# Mutating an antibody Fv against bacterial ribosomal protein uL18

The target is bacterial uL18, a protein of the large ribosomal subunit: MFKKVDRKASRQKKQMSIRNKISGTPERPRLSVFRSNTNIFAQLIDDVNGVTLVSASTIDKALKGSIANGGNIEAAKAVGKAIAERAKEKGIDAIVFDRSGYKYTGRVAALADAAREAGLSF

The starting Fv: VH: QVQLVQSGAEVKKPGASVKVSCKASGYIFTRTAMHWVRQAPGQGLEWMGYIILLSGITKYHQNFKDRVTMTRDTSISTAYMELSRLRSDDTAVYYCARNYYGFTVGSSLEYWGQGTTVTVSS VL: DIVMSQSPSSLSASVGDRVTITCKSSQSILHEDMGVYYLAWYQQKPGKSPKLLIYWSFIRSSGVPDRFSGSGSGTDFTLTISSLQPEDFATYYCQQTYSGLTFGQGTKLEIK

Modelled complex:
Amino acid sequence: MFKKVDRKASRQKKQMSIRNKISGTPERPRLSVFRSNTNIFAQLIDDVNGVTLVSASTIDKALKGSIANGGNIEAAKAVGKAIAERAKEKGIDAIVFDRSGYKYTGRVAALADAAREAGLSF
Amino acid sequence: QVQLVQSGAEVKKPGASVKVSCKASGYIFTRTAMHWVRQAPGQGLEWMGYIILLSGITKYHQNFKDRVTMTRDTSISTAYMELSRLRSDDTAVYYCARNYYGFTVGSSLEYWGQGTTVTVSS
Amino acid sequence: DIVMSQSPSSLSASVGDRVTITCKSSQSILHEDMGVYYLAWYQQKPGKSPKLLIYWSFIRSSGVPDRFSGSGSGTDFTLTISSLQPEDFATYYCQQTYSGLTFGQGTKLEIK
């Protein structure tokens, strides 16, 4: 007897592909961005284990002394660079970007662009 | 548009079990954990534990560790909490709550279900 | 468990008053990499689910009025309502999210 199609296996493969595009793993974590009026926060998240692997923010001790305003484009670029540099120190080169419901403009775009310029692939 | 809708009220006898469901909509279910919190009549809030919705990894508060089981069905975006060997002091409103989107460590509970009243009486 | 001690346990106030509720953690809840305290404040009205007001000690959740503010450092945290409105009469809980989750015992805010 010859089986040509396994509909269950095909459905499971499609579900796994969708999960890979929208979920973070230890090897390709999810870059998640939050912003408030005065600050921006970034995290690389492993959704499998429910942990944050790397983080950076405008109130981070390393960044706070060099950032006058945590709510602007320049602050977002600094956070993007910092998260990328810290990711590389932990051997993380590729990520899945999650704009967390924000439009890809302004501070969110600046953060993502700076992270990409600093060497993260996405 | 995020919603957490819980199953209806339950009346149980001591020694029985109860399973409460929490159906989520309006967000990517597997990017969060689901927490369970209860509140006895006239009392404060008591955290019971969480489940990481992608992996199924759980963490239970020590007070419930031997009696609670948290599960989920990602295909219908539903989380479950089962509490066994019920006692009269388990009479409470049981809430599901989603952590703040995009960060599991330091998570605050951004969205709450409507609550499920469980009454345990002889 | 990290113990969260709220004070006062109850409070009577009038519309327009400034109200301060405090919360103290039994140990540090500072996340050093983020630079934030893992401290949240919730409002709960009778028969309703809790509502998140403040997270990371000072960030207002979406849709929360400006009259609500949070502050604190070390282990001492404060929720302030700058001018009470009729809808603010409720029970308030602090919560740490640093290690497990534990709630304060609550502060009931009643109309005078």

Binder residues are marked HC (heavy chain) or LC (light chain), and numbering is sequential along each chain. The site is mostly β-strands and adjoining loops. Target F34 and F41 offer an aromatic surface to CDR-H3 and the LC loops, CDR-H2 meets the target's D47–G50 turn, and CDR-H1 reaches target I22, R30 and D98. All structures and binding outcomes here are predicted, not measured.

## 1. HC G102F

The complex between the target and this CDR-H3 mutant is predicted to be about as tight as the starting one. HC G102 hydrogen-bonds to target S32 through its backbone, and phenylalanine keeps that bond without adding steady packing. The starting design remains the parent sequence, on which the next mutant is built.

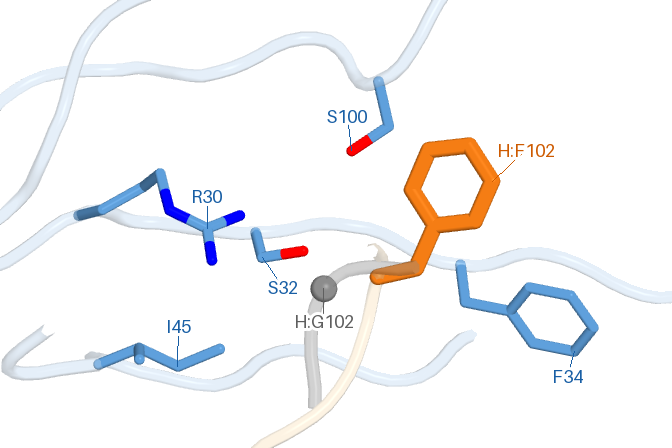
HC G102F, with the old residue in gray, the new one in orange, and target R30, S32, F34, I45 and S100 in blue. In every panel, a dashed line is a polar contact in that particular model; some don't hold up in repeat predictions, and the text doesn't count them.

## 2. HC R31H

With HC R31H, binding would probably be little changed. In CDR-H1, the arginine packs against target I22, R30 and D98, hydrogen-bonds to the I22 backbone and forms a salt bridge with D98. Histidine keeps only the I22 packing, while HC T104 picks up target T52. Removing a positive charge from beside target R30 may offset the losses. The parent sequence keeps arginine.

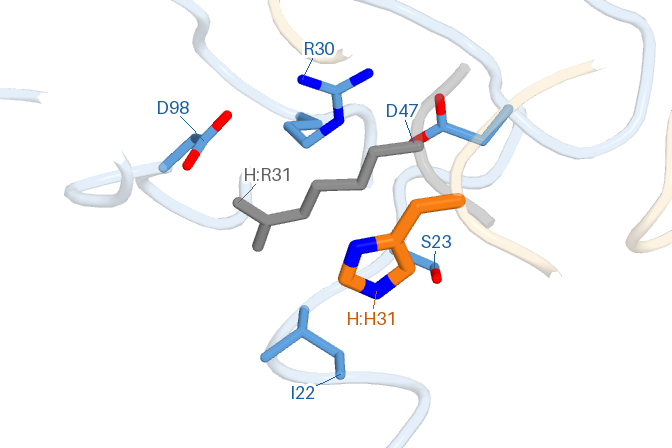
HC R31H with target I22, S23, R30, D47 and D98.

## 3. LC M34T

Predicted binding deteriorates after LC M34T. The CDR-L1 methionine lies against target F41 and S55, with its backbone hydrogen-bonded to target S57. Threonine loses these contacts and only grazes target S55, I59 and D60. A short, polar, β-branched side chain probably cannot reach the aromatic surface as methionine does, and the mutation is dropped.

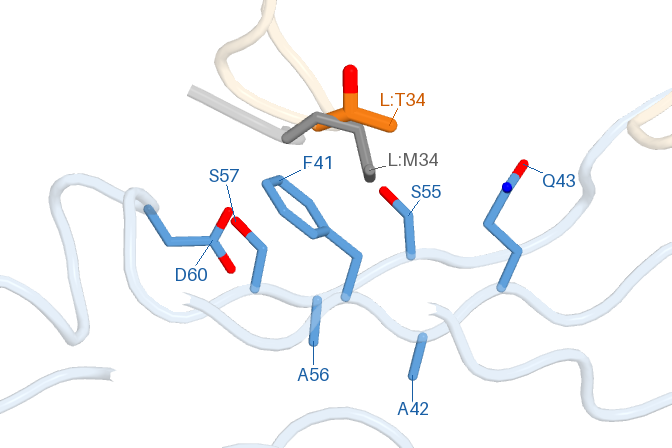
LC M34T with target F41, Q43, S55, S57 and their neighbours.

## 4. LC F58L

This CDR-L2 mutant is modelled to bind about as tightly as the parent sequence. Phenylalanine only brushes target I59, and leucine makes no lasting contact, so there seems little to lose in this background. Phenylalanine stays.

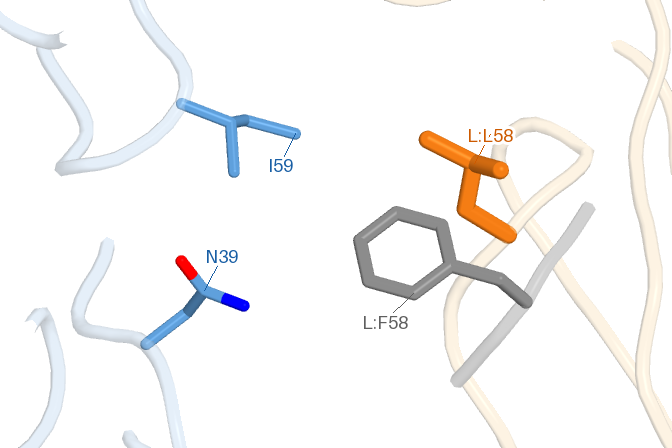
LC F58L with target N39 and I59.

## 5. LC Y55F

Making LC Y55F would probably improve binding. This framework tyrosine, just before CDR-L2, has no stable contact, whereas phenylalanine packs against target F34. LC I59 also reaches that ring, and HC T104 gains target V51 and T52. Removing the hydroxyl plausibly lets a hydrophobic cluster close without burying a polar group. This mutant becomes the parent sequence.

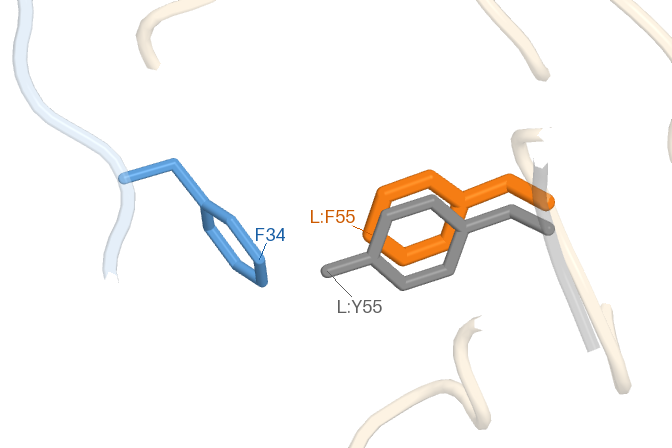
LC Y55F with target F34.

## 6. HC I52V

Computed binding remains comparable after HC I52V. In CDR-H2, isoleucine rests on target N49, and the smaller valine rests on target G50 instead. HC T30 also loses its packing against target R19. One small contact on this turn appears about as useful as another, and isoleucine is retained.

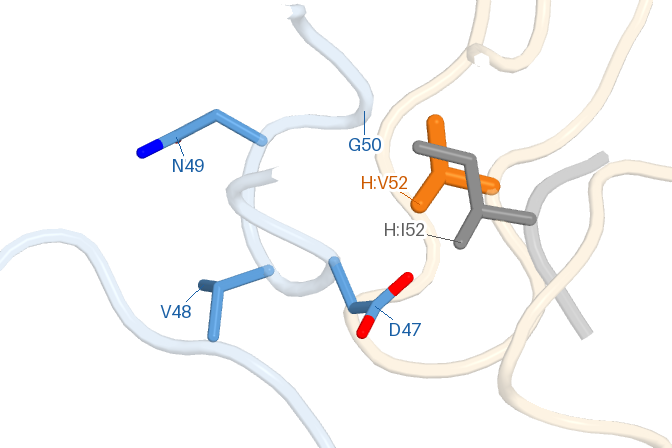
HC I52V with target D47, V48, N49 and G50.

## 7. HC R31Y

The complex with the HC R31Y mutant is expected to be about as tight as that of the parent sequence. Tyrosine keeps the packing against target I22 but gives up target R30 and the salt bridge to target D98. As with histidine, losing an attraction and a repulsion together may leave little net change. The mutation is not carried forward.

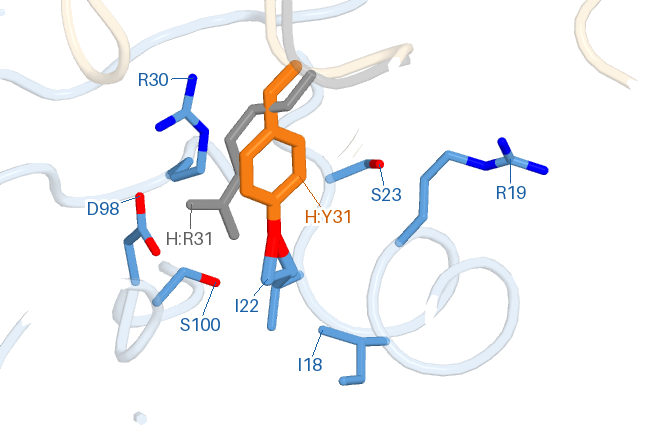
HC R31Y with target I22, R30, D98 and surrounding residues.

## 8. LC W56Y

If LC W56Y were made, binding would probably be much the same. Either CDR-L2 ring packs against target F41, suggesting that the smaller aromatic is enough. Elsewhere, LC I59 gains target F41 and the HC R31 backbone bonds to target R30, while HC T30 loses target R19. The parent sequence keeps tryptophan.

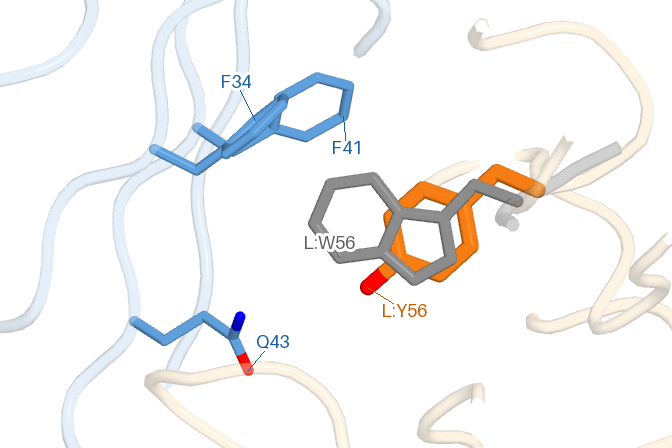
LC W56Y with target F34, F41 and Q43.

## 9. HC V105R

Modelled binding stays comparable after HC V105R. The CDR-H3 valine sits against target G50, whereas arginine finds no steady partner. HC T104 trades its packing against target V51 and T52 for a hydrogen bond to the target G50 backbone, and HC I52 also reaches that glycine. These neighbours may compensate, but the mutation is not kept.

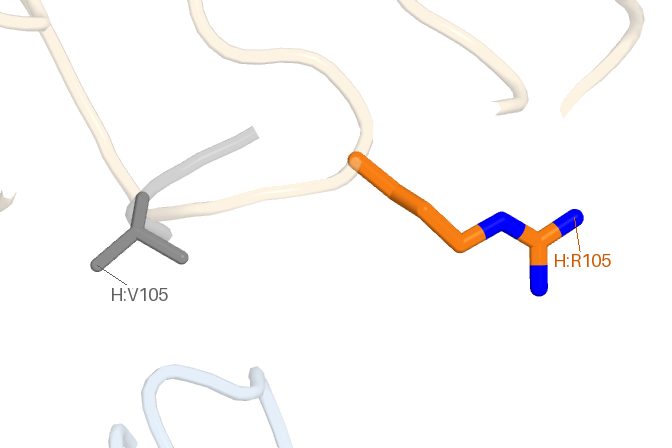
HC V105R, with the old binder laid onto the new pose and no target residue near enough to draw.

## 10. LC H31L

The LC H31L mutant is predicted to hold the target about as tightly as the parent sequence. This CDR-L1 histidine only skims target S55, leucine makes no persistent contact, and LC V36 loses target I59. The histidine seems to contribute little directly, and it stays in place.

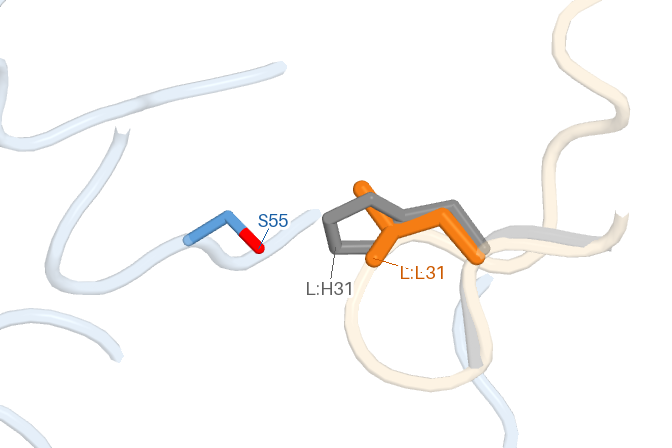
LC H31L with target S55.

## 11. HC T30S

HC T30S would probably leave binding essentially untouched. In CDR-H1, threonine packs against R19 on a target helix, while serine, one methyl group smaller, merely grazes target S23. That packing appears dispensable. The parent sequence is unchanged.

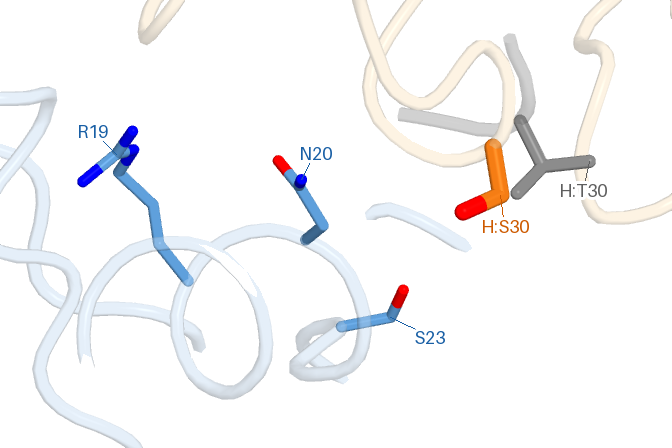
HC T30S with target R19, N20 and S23.

## 12. LC H31V

Predicted binding improves after LC H31V. Like leucine, valine gives up the glancing contact with target S55, and LC V36 again loses target I59. This time, however, neighbouring LC E32 gains a backbone-to-backbone hydrogen bond with target K61. Valine has no steady target contact itself, and hydrophobicity alone would not distinguish it from leucine. Its β-branching may favor a loop conformation that presents LC E32 to the target. This mutant becomes the parent sequence.

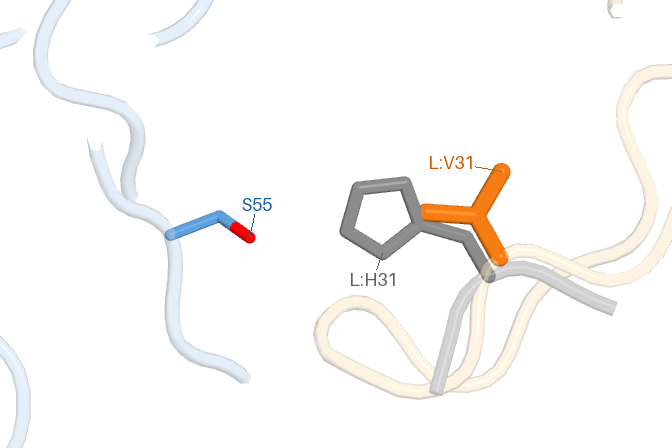
LC H31V with target S55.

## 13. LC D33G

The complex with the LC D33G mutant is computed to be about as tight as before. Aspartate lies loosely against target S55–S57, D60 and R86, whereas glycine forms a main-chain hydrogen bond with target S57. The LC M34 backbone gains a bond to target S55, and HC T104 gains one to target G50. Against that, LC E32 loses both its backbone bond and its salt bridge to target K61. The exchanges seem to cancel, and aspartate is retained.

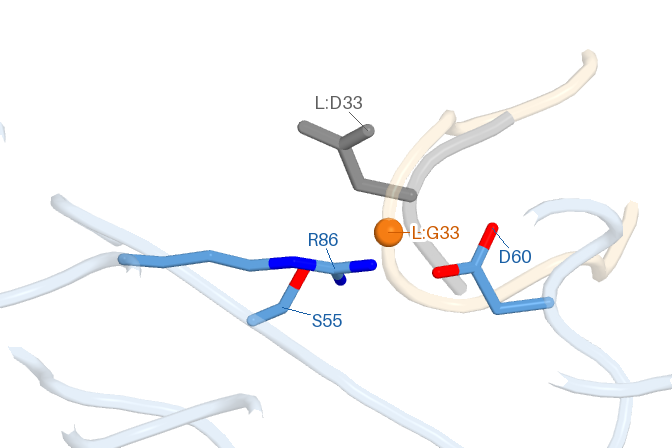
LC D33G with target S55, D60 and R86.

## 14. HC Y101F, HC G102A and LC Y38T

Made together, these mutations would probably compromise binding. HC F101 gains packing against target F34, where tyrosine had no stable contact. However, HC A102 loses the glycine's backbone bonds to target R30 and S32 and only brushes target Q43 and I45. LC T38 gives up the tyrosine's faint contact with target Q43.

Elsewhere, HC F103 gains target D47 and G50, HC V105 leaves target G50, and LC E32 loses both links to target K61. This suggests that CDR-H3 sits differently, at the expense of polar anchors. No single mutation can be blamed, particularly as HC position 102 tolerates phenylalanine in the starting background. All three are dropped.

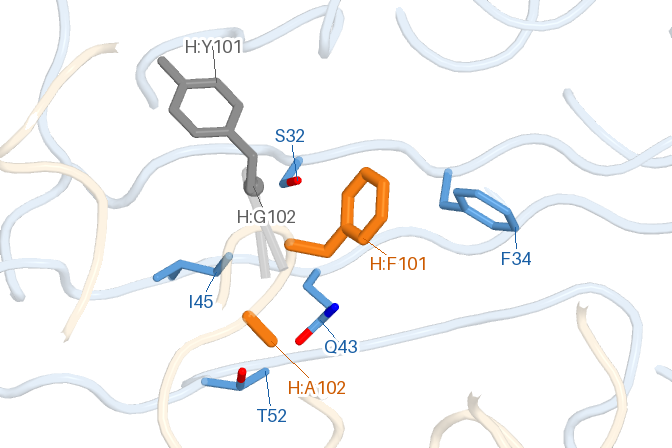
HC Y101F and HC G102A with target S32, F34, Q43, I45 and T52, the old binder laid onto the new pose.

## 15. HC I57M, HC G102S and LC M34L

Computed binding improves after these three mutations. HC M57, like the isoleucine, only skims target V48 and N49. HC S102 preserves the backbone bonds to target R30 and S32. LC L34 keeps methionine's packing against target F41, Q43 and S55 and its backbone bond to target S57. Meanwhile, HC L54 loses target D47, and HC S55 loses its hydrogen bond to target V48. These contacts do not explain the gain, and no one mutation can take the credit. All three enter the parent sequence.

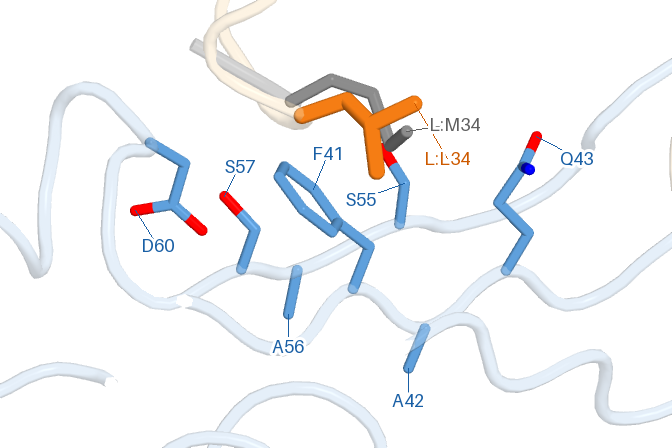
LC M34L with target F41, Q43, S55, S57 and their neighbours.

## 16. LC F58Y

The LC F58Y mutant is predicted to bind less tightly than the parent sequence. Phenylalanine now packs against target I59, whereas tyrosine only grazes target N39, F41 and I59. CDR-H3 loosens too: HC S102 loses its bond to target S32, HC F103 leaves target F34, and HC T104 leaves target I45, although CDR-H2 regains contacts with target D47–N49. The hydroxyl may fit poorly against this nonpolar patch and shift the Fv. The neutral leucine result comes from a background where this position is hardly engaged, which could explain the difference. Phenylalanine stays.

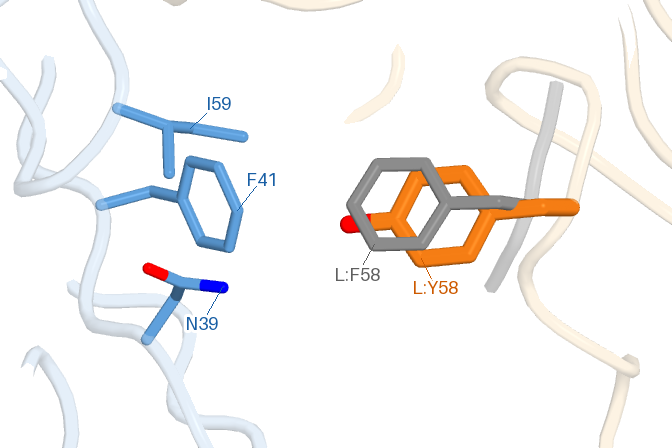
LC F58Y with target N39, F41 and I59.

## The final design and what uL18 wants

Mutant 15 is the best overall, carrying HC I57M, HC G102S, LC H31V, LC M34L and LC Y55F. It is predicted to bind far better than the starting Fv, and its interface is modelled with confidence.

Its sequence: VH: QVQLVQSGAEVKKPGASVKVSCKASGYIFTRTAMHWVRQAPGQGLEWMGYIILLSGMTKYHQNFKDRVTMTRDTSISTAYMELSRLRSDDTAVYYCARNYYSFTVGSSLEYWGQGTTVTVSS VL: DIVMSQSPSSLSASVGDRVTITCKSSQSILVEDLGVYYLAWYQQKPGKSPKLLIFWSFIRSSGVPDRFSGSGSGTDFTLTISSLQPEDFATYYCQQTYSGLTFGQGTKLEIK

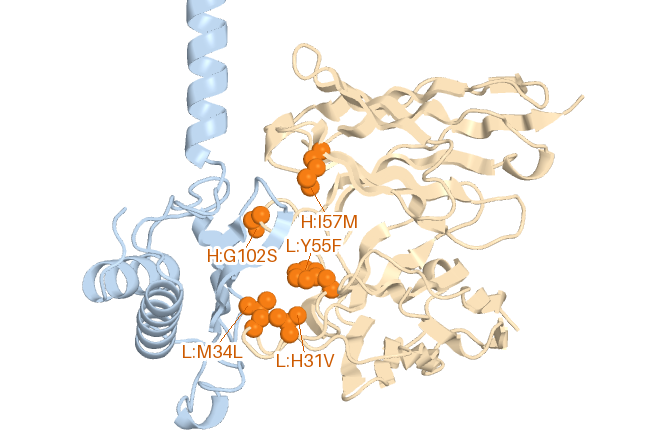
The final complex, with the target in pale blue, the binder in pale orange and the side chains that differ from the start as orange spheres.

The predictions favor hydrophobic cover for target F34 and F41. HC F103 and LC F55, W56 and I59 surround the first ring, while LC L34, V36 and W56 cover the second. LC position 34 suits leucine or methionine, and LC position 56 accepts tryptophan or tyrosine. Nearby, LC F58 rests on target I59, and HC T104 on target I45, V51 and T52.

They also favor backbone hydrogen bonds around this core, from HC S102 and F103 to the target's R30–S32 strand, and from LC E32, D33 and L34 to target K61, A56 and S57, respectively. The acidic LC E32 adds a salt bridge to target K61, and valine at LC position 31 appears to help indirectly. At HC position 102, the backbone bonds seem to matter more than side-chain size. HC positions 30, 31, 52 and 105 tolerate the mutations tried, even the loss of the salt bridge to target D98.

The models argue against tyrosine in place of phenylalanine at LC positions 55 and 58, against a short polar residue such as threonine at LC position 34, and against combinations that pull the CDR-H3 backbone away from target R30 and S32.